# An antibody Fv against a bacterial response regulatory domain

The target is a bacterial response regulatory domain-containing protein.

Target sequence: MAKVLFIDDRLDEVIRQWQSSGCASNHELLPLEPFDSIERTCQMVNTFEPDVILIGYGLGKPDITGADVIRSLHEGGYSGYIIANSGSGTEQFNRAGVEIDGTANRSPRDLQKVVNNLTERRREK

Starting Fv, with each chain numbered sequentially: VH: EVQLLESGGGLVQPGGSLRLSCAASGLTVSDNAMTWVRQAPGKGLEWVSGINRKSGTTYYADSVKGRFTISRDNSKNTLYLQMNSLRAEDTAVYYCAKALAAYAYFQYWGQGTLVTVSS VL: DIQMTQSPSSLSASVGDRVTITCRSSQGILNWLAWYQQKPEKAPQSLIYAAMVLQSGVPSRFSGSGSGTDFTLTISNLQPEDFATYYCQQSHSDSSTFGGGTKVEIK

Structure prediction before any mutation:
């Protein structure tokens, strides 16, 4: 069981899908609506100490992208996994010069599969 | 099955000290954020203190800062709250809880231990 | 501190009713809101976190909604075991605060 933090500006549909799929019983999913401030968003990430962050590039904020949050988290020493949430997420993050550990669509089953795969690699190490 | 069992409550005079314990089974204290919440008799809930799972970073409500200390002993799977300089307004049932974060989303609660501060 | 105002402070309703409890914050808290149920002489229990996510094991007749400053807990098809006091909690700041509670009595 991994602690998964999902950062996005459009959480309602993801939460409904998680509840209907039963995937929540396999991992602790915490949806976080991002703050207007990178620093406050990162503070809340550091408070939850997630194993996996699922984050979109667009966060519904005029001055903040998911890449900005990731960059600040890396500078702060975040050592967990980071997964881009969207079909085009890798390219936008790569152009912004930040590294990610994978991508997942908004499907709870796809996210669960990706999280299981990443966390199993950690245990096998 | 998760079980949290608080102990160490009792009657104490103002200015006194008391140490609460929360023994956990069915979960590992060091793998979870843990918190203390209190409820004065006939009153609502008040968050007191929390501790992060990995870093062990501690957080305190303003009403208890400098007087209370949260800690854990991972070898005993036990959470503690050291309460110093107790005041009458600290009288409450004290609950420990497993949380998603030190001050957020308290998922599993103990049954509480009563602390009474009176002269 | 962020002030959390619950209303009503108490209500009476019949089995089968739809009951709505509100929680209002003094400033925007995004979706950082939880709901708890406390039955007489018992510890609180988690109902909902992140404004709308049902805690595991909670009946589907409970639902949460809202974001920002205005939040609602809805109990559809009220049951006798739903007699309790309900608390909201904001965790937007590290000075986390609870609402004053709403006591639900079954007629």
């Amino acid at each position: 069981m991994a602690k998964v933090l999902f950062i996005d500006d459009r959480l309602d549909e993801v939460i409904r899908q998680w509840q209907s799929s039963g995937c929540a019983s396999n991992h602790e999913l915490l949806p976080l609506e991002p703050f207007d401030s990178i620093e406050r968003t990162c503070q809340m990430v550091n408070t939850f100490e997630p194993d996996v962050i699922l984050i979109g590039y667009g966060l519904g904020k005029p001055d903040i992208t998911g890449a900005d949050v990731i960059r600040s988290l890396h500078e702060g020493g975040y050592s967990g996994y980071i997964i881009a949430n969207s079909g085009s997420g890798t390219e936008q993050f790569n152009r912004a010069g930040v590294e990610i550990d994978g991508t997942a669509n908004r499907s709870p089953r796809d996210l669960q599969k990706v999280v299981n795969n990443l966390t199993e690699r950690r245990r096998e190490k | 099955e998760v079980q949290l069992l608080e102990s160490g409550g009792g009657l104490v005079q103002p200015g006194g000290s008391l140490r609460l314990s929360c023994a956990a089974s069915g979960l590992t204290v060091s793998d979870n954020a843990m918190t203390w919440v209190r409820q004065a008799p006939g009153k609502g809930l008040e968050w007191v203190s929390g501790i992060n799972r990995k870093s062990g970073t501690t957080y305190y409500a303003d009403s208890v800062k400098g007087r209370f200390t949260i800690s854990r002993d991972n070898s005993k799977n036990t959470l503690y709250l050291q309460m110093n300089s107790l005041r009458a307004e600290d009288t409450a049932v004290y609950y420990c809880a497993k949380a998603l974060a030190a001050y957020a989303y308290f998922q599993y609660w103990g049954q509480g231990t009563l602390v009474t501060v009176s002269s | 501190d962020i002030q959390m105002t619950q209303s009503p402070s108490s209500l009476s309703a019949s089995v089968g009713d739809r009951v709505t409890i509100t929680c209002r914050s003094s400033q925007g808290i995004l979706n950082w809101l939880a709901w708890y149920q406390q039955k007489p002489e018992k510890a609180p229990q988690s109902l909902i976190y992140a404004a709308m996510v049902l805690q595991s094991g909670v009946p589907s007749r409970f639902s949460g909604s809202g974001s920002g400053t205005d939040f609602t807990l809805t109990i559809s098809n009220l049951q006798p075991e739903d007699f309790a006091t309900y608390y909201c909690q904001q965790s937007h700041s590290d000075s986390s605060t609870f609402g004053g509670g709403t006591k639900v009595e079954i007629k």

Every structure and outcome here comes from computational prediction and assessment of the interface, not from measurement.

## CDR-H2, CDR-H3 and CDR-L1

Trial 1 introduced heavy R53G in CDR-H2, and the modelled interface improved. The arginine had formed a salt bridge with target D51 and hydrogen bonds with E49, but it also pressed against the positively charged target K3. Glycine only grazed E49, while heavy L100 and Y105 gained packing against target F48. Relief of the repulsion and closer seating of CDR-H3 may have outweighed the lost salt bridge. This design became the parent.

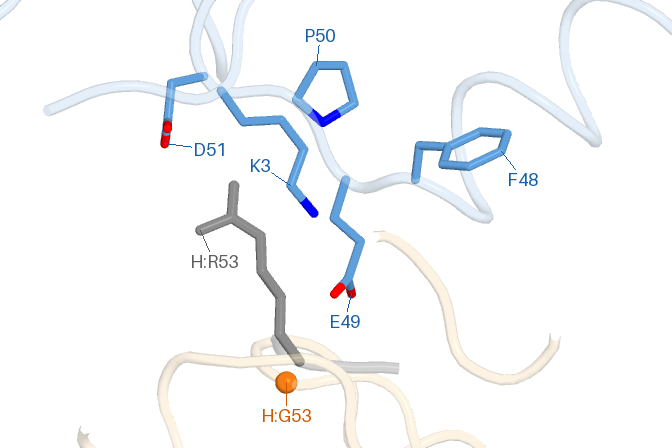
Heavy R53G near target K3, F48, E49 and D51, with the old side chain gray, the new one orange and target residues blue. Only one of the repeated predictions is pictured each time, with dashes for its possible hydrogen bonds; only those that persist from model to model count as bonds in the text.

In trial 2, light L30R in CDR-L1 left the ranking essentially unchanged. Arginine kept the leucine's packing on target E33 and F35 and added a hydrogen bond to the P34 backbone. However, it lay near the like charge of target K61, and light H92 lost its hydrogen bond to target R40. Gains and losses may have cancelled, and the parent was retained.

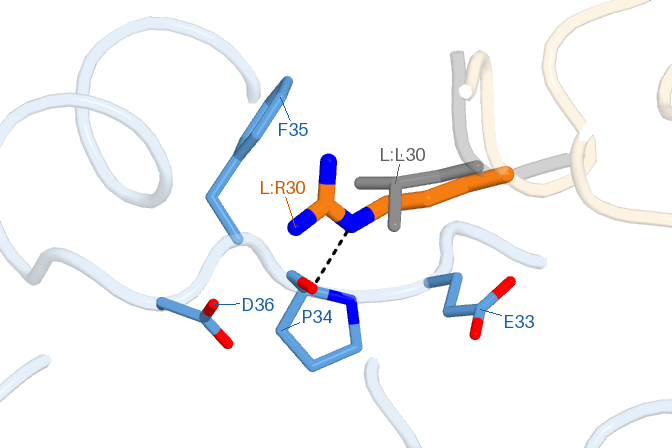
Light L30R beside target E33, P34 and F35.

Trial 3 combined heavy K98N with light N31Y and ranked lower than the parent. In CDR-H3, the lysine's salt bridge to target E28 disappeared with nothing to replace it. In CDR-L1, the asparagine had hydrogen-bonded to the backbone of target P31 and E33, whereas tyrosine packed on L11 instead. Heavy Y103 and light Y49 and M52 also lost contacts. Both mutations removed polar anchors, so neither could be blamed alone, and both were dropped.

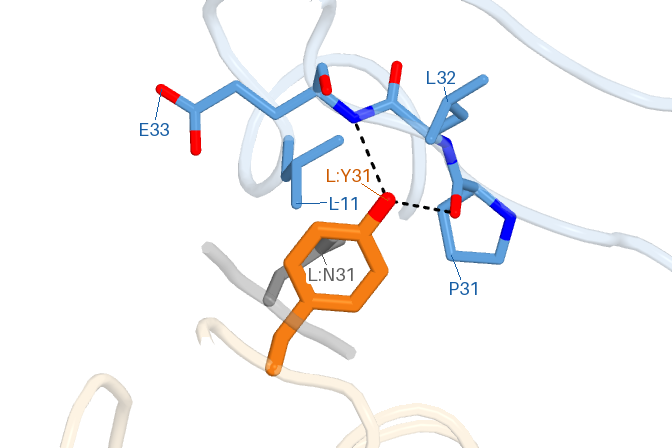
Light N31Y with target L11, P31, L32 and E33.

## The heavy chain around target T47 to D51

With heavy N52D in trial 4, the modelled interface deteriorated sharply. This CDR-H2 asparagine had hydrogen-bonded to the backbone of target T47 and packed on E49. Aspartate has nearly the same shape, but carries a charge and lacks the amide that donates hydrogen bonds. The mutant could not be placed reliably on the target, leaving no contacts to explain the decline. It was discarded.

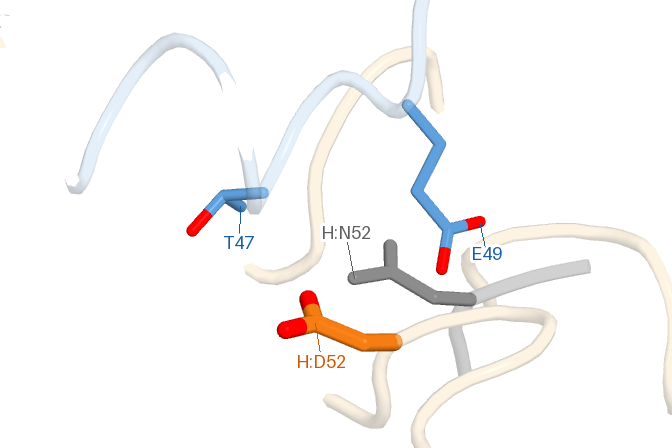
Heavy N52D with target T47 and E49.

Trial 5 made heavy K54S, which was predicted to diminish binding. Serine preserved the backbone hydrogen bond to target E49, but gave up the lysine's packing on that residue and its salt bridge with D51. Light H92 also lost its bond to target R40. A long, positive side chain appeared to suit this acidic loop, and the lysine stayed.

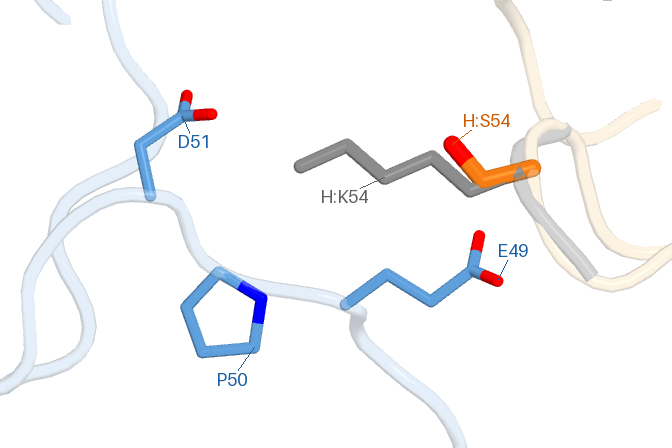
Heavy K54S beside target E49, P50 and D51.

Heavy A101Y, in trial 6, ranked below the parent. The CDR-H3 alanine had rested on target T47 and F48, and tyrosine extended that contact to L30 and M44. Its neighbours fared less well: heavy Y103 lost a hydrogen bond to target T47, and heavy A104 and Y105 came away from F48. The ring probably displaced the rest of the loop, showing how one residue can touch more while the whole fits less well. Alanine was kept.

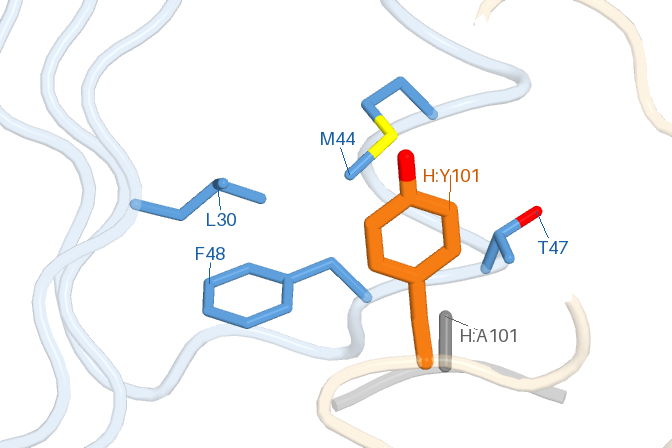
Heavy A101Y among target L30, M44, T47 and F48.

## The target surface from E33 to E49

Trial 7 paired light L30V with light H92D and was predicted to boost binding. Valine covered target E33 and F35 as leucine had. In CDR-L3, the histidine had packed on target F35 and hydrogen-bonded to R40, and aspartate replaced those contacts with a salt bridge to R40. Charge pairing was a plausible source of the gain, although neither mutation was tested alone. Both were carried into the new parent.

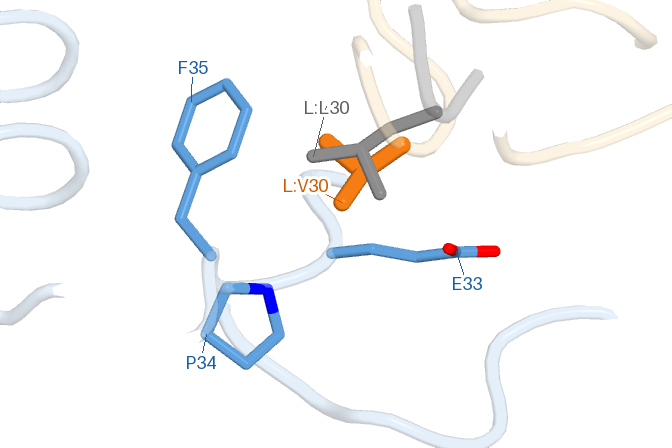
Light L30V against target E33, P34 and F35.

In trial 8, heavy N52T and heavy A104W together made no appreciable difference to the ranking. Threonine packed on target T47 and E49, while tryptophan exchanged the alanine's contact with F48 for L30, L32 and M44. Heavy Y59 and light W32 gained contacts, but heavy L100 and Y103 lost hydrogen bonds and Y105 left target F48. The interface seemed to have rearranged without net benefit, and the parent stood.

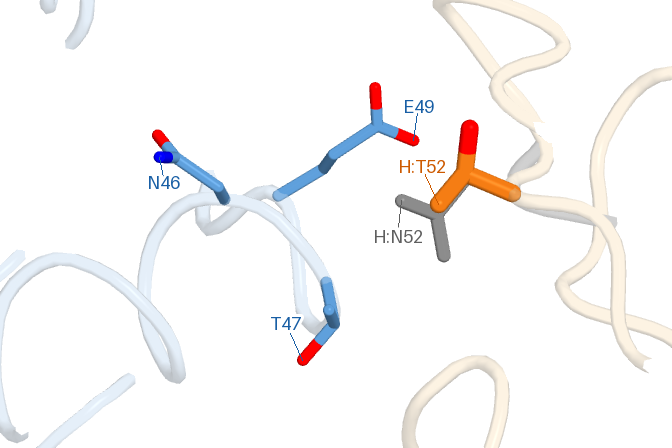
Heavy N52T near target N46, T47 and E49.

Trial 9 introduced light I29Y and light N31M, a pair predicted to diminish binding greatly. Tyrosine packed on target F35, which isoleucine had only brushed. Methionine reached target F35 and M44 but could not reproduce the asparagine's hydrogen bonds to the P31 and E33 backbone. Light V30 lost contact with target E33, and heavy A104 and Y105 with F48. As in trial 3, replacing light N31 accompanied a decline, though the second mutation again prevented a firm attribution. Neither was kept.

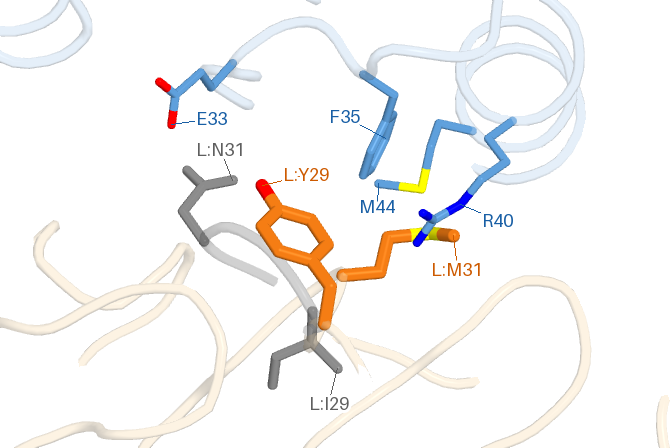
Light N31M and I29Y near target E33, F35, R40 and M44, with the old binder laid onto the new pose.

The mutation in trial 10 was light D92F, and the modelled interface deteriorated. Phenylalanine packed on target F35 and R40, but the salt bridge to R40 was gone, as was the hydrogen bond from light N31 to the target E33 backbone. This suggested that a complementary charge was worth more here than an aromatic surface. The aspartate remained.

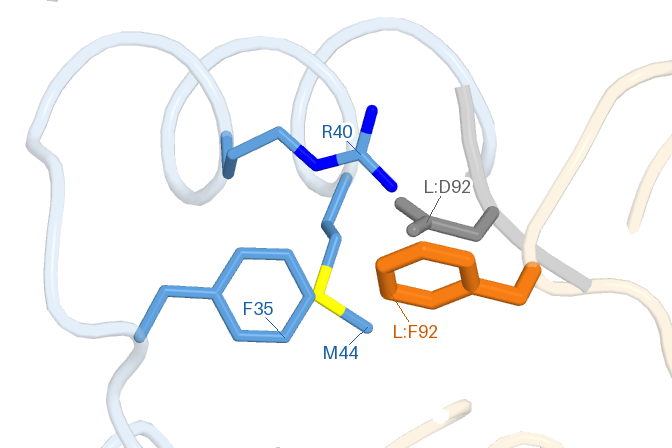
Light D92F with target F35, R40 and M44.

Heavy Y59W, in trial 11, ranked level with the parent. The CDR-H2 tyrosine had only just reached target T47, and tryptophan made no consistent contact. With so little at stake, a larger ring apparently had nothing to offer, and it was not adopted.

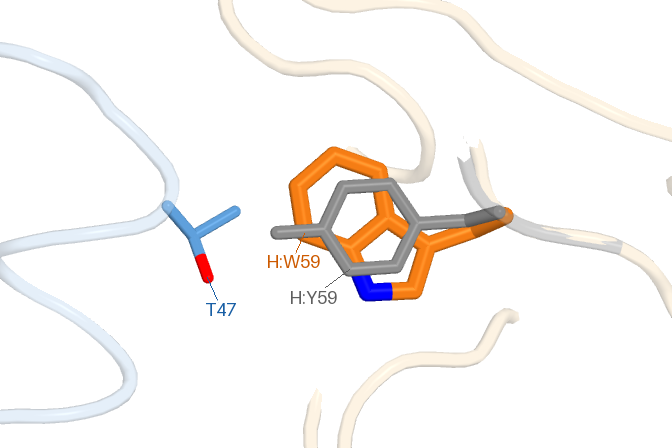
Heavy Y59W near target T47.

## CDR-L1 and the nearby framework

Trial 12 made light G28E, with no clear effect on predicted binding. Glycine and glutamate both hydrogen-bonded to target R40 through their own backbone, an interaction that needs no particular side chain. The added carboxylate formed no salt bridge, so the parent was left as it was.

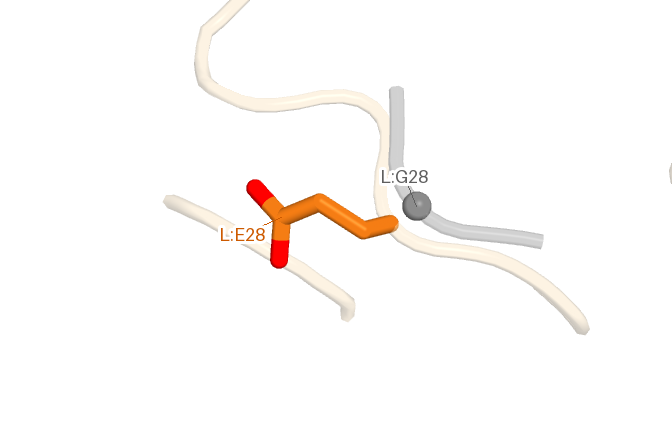
Light G28E, with no target residue close enough to be drawn.

With light W32L in trial 13, the design ranked higher. Tryptophan had packed on target L32 and M44, and leucine kept those contacts while also reaching F35 and F48. Light L54 gained a backbone hydrogen bond to target Q19 and light D92 packed on F35, although heavy L100 lost contact with F48. The smaller, branched side chain probably settled further into this hydrophobic patch than the broad, rigid indole could. This design became the parent.

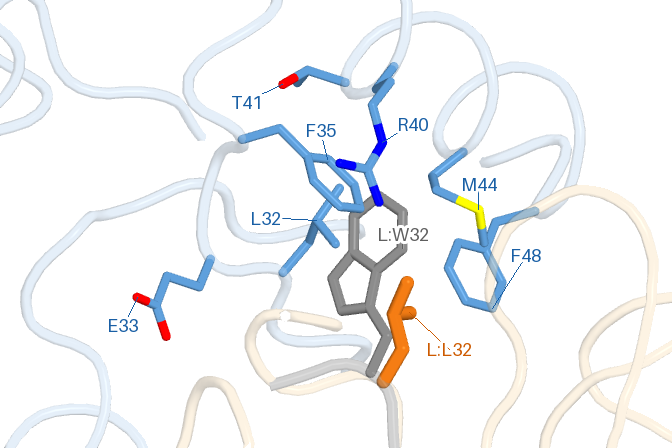
Light W32L among target L32, F35, M44 and F48.

When trial 14 combined light N31Y with light Y49M, the modelled interface deteriorated severely. The new tyrosine packed on target F35 and hydrogen-bonded to the D36 backbone, abandoning the asparagine's bonds to P31 and E33. In the framework, light Y49 had hydrogen-bonded to the backbone of target L29 and packed on L30, whereas methionine scarcely reached L29. Light V30 and L32 lost packing too. The two original residues likely held the light chain in register along this stretch of target backbone, though their contributions could not be separated. Both were retained.

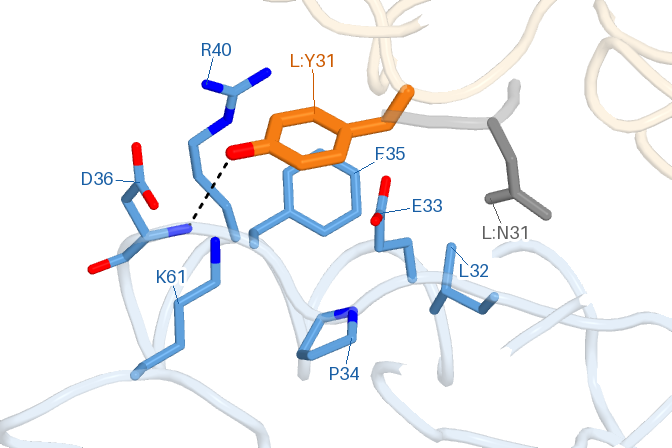
Light N31Y near target L32, E33, F35 and D36.

## CDR-H2 beside target T47 and E49

In trial 15, heavy N52E ranked about the same as the parent and was not adopted. Glutamate packed on target T47 in place of the asparagine's hydrogen bond, and sat near the like charge of E49. Neither negative charge nor loss of the amide could therefore fully explain the aspartate result in trial 4. The longer side chain may have had more freedom to position its carboxylate, but the contacts did not settle the matter.

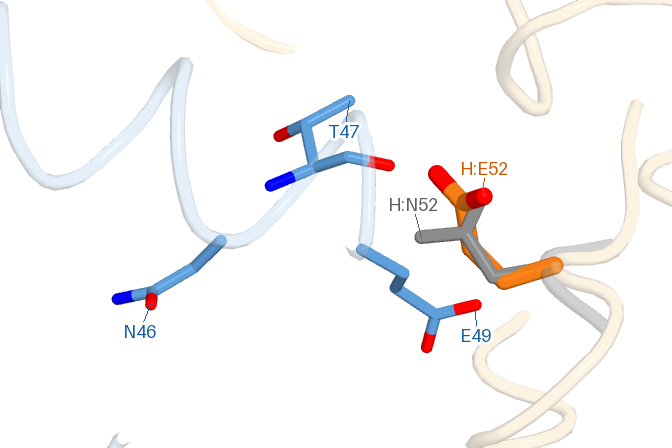
Heavy N52E beside target N46, T47 and E49.

Heavy S55K, in trial 16, left predicted binding much as before. Lysine kept the backbone hydrogen bond to target E49 and traded the serine's side-chain bond for packing, while heavy N52 lost its bond to the T47 backbone. Despite the opposite charges, no salt bridge formed with E49. The parent kept its serine.

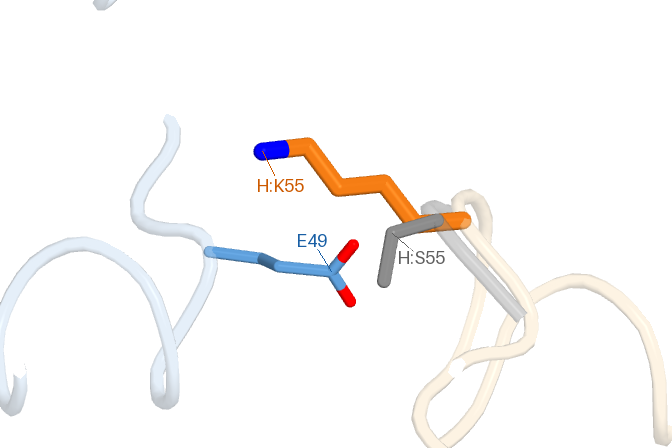
Heavy S55K next to target E49.

Trial 17 introduced heavy Y59S, and the modelled interface neither improved nor deteriorated appreciably. Serine lost the tyrosine's faint contact with target T47. Since larger and smaller residues had both been neutral, this position appeared to contribute little, and the parent was unchanged.

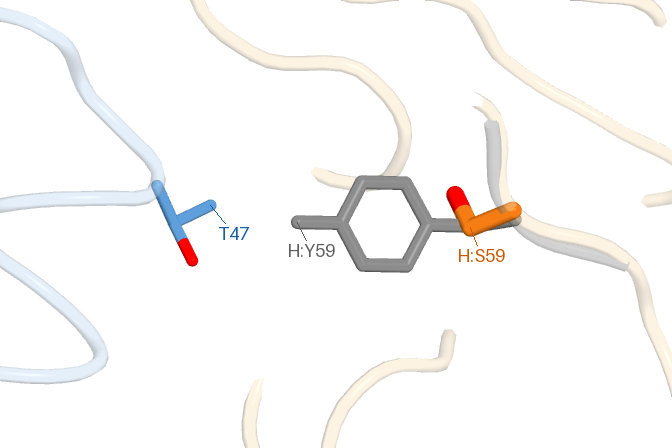
Heavy Y59S near target T47.

## The interface as a whole

The best design was the one from trial 13, carrying heavy R53G and light L30V, W32L and H92D. It ranked far higher than the starting Fv, and its interface was predicted with confidence.

Final sequence: VH: EVQLLESGGGLVQPGGSLRLSCAASGLTVSDNAMTWVRQAPGKGLEWVSGINGKSGTTYYADSVKGRFTISRDNSKNTLYLQMNSLRAEDTAVYYCAKALAAYAYFQYWGQGTLVTVSS VL: DIQMTQSPSSLSASVGDRVTITCRSSQGIVNLLAWYQQKPEKAPQSLIYAAMVLQSGVPSRFSGSGSGTDFTLTISNLQPEDFATYYCQQSDSDSSTFGGGTKVEIK

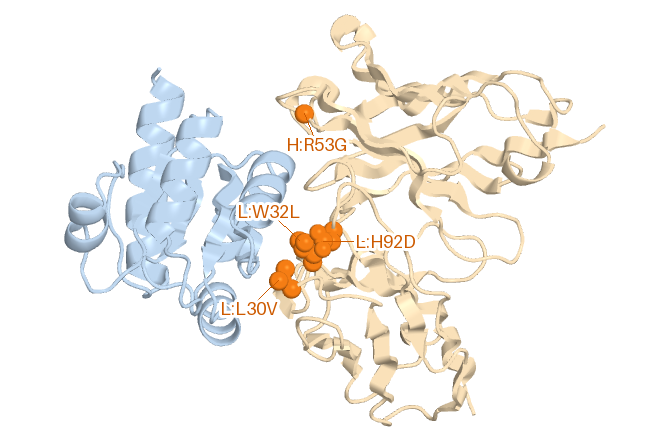
The final complex, with the target pale blue, the binder pale orange and side chains that differ from the start as orange spheres.

At the hydrophobic patch formed by target L30, L32, F35, M44 and F48, the predictions favored a close fit over bulk. That meant leucine at light 32 and a small residue at heavy 101, which left heavy A104 and Y105 resting on target F48. Along the target backbone from L29 to E33, they favored keeping the hydrogen-bonding side chains of light N31 and Y49, although these were only ever replaced alongside another mutation.

Around that patch, the predictions favored complementary charges that actually paired: aspartate at light 92 for target R40, and lysine at heavy 54 for target D51. At heavy 53, next to target K3, they preferred glycine to arginine. Heavy 55 and 59 and light 28 tolerated the substitutions tried but gained nothing from them. The changes to avoid, by these predictions, were aspartate at heavy 52, aromatic rings at heavy 101 or light 92, and combinations that exchanged hydrogen bonds to the target backbone for bulkier packing.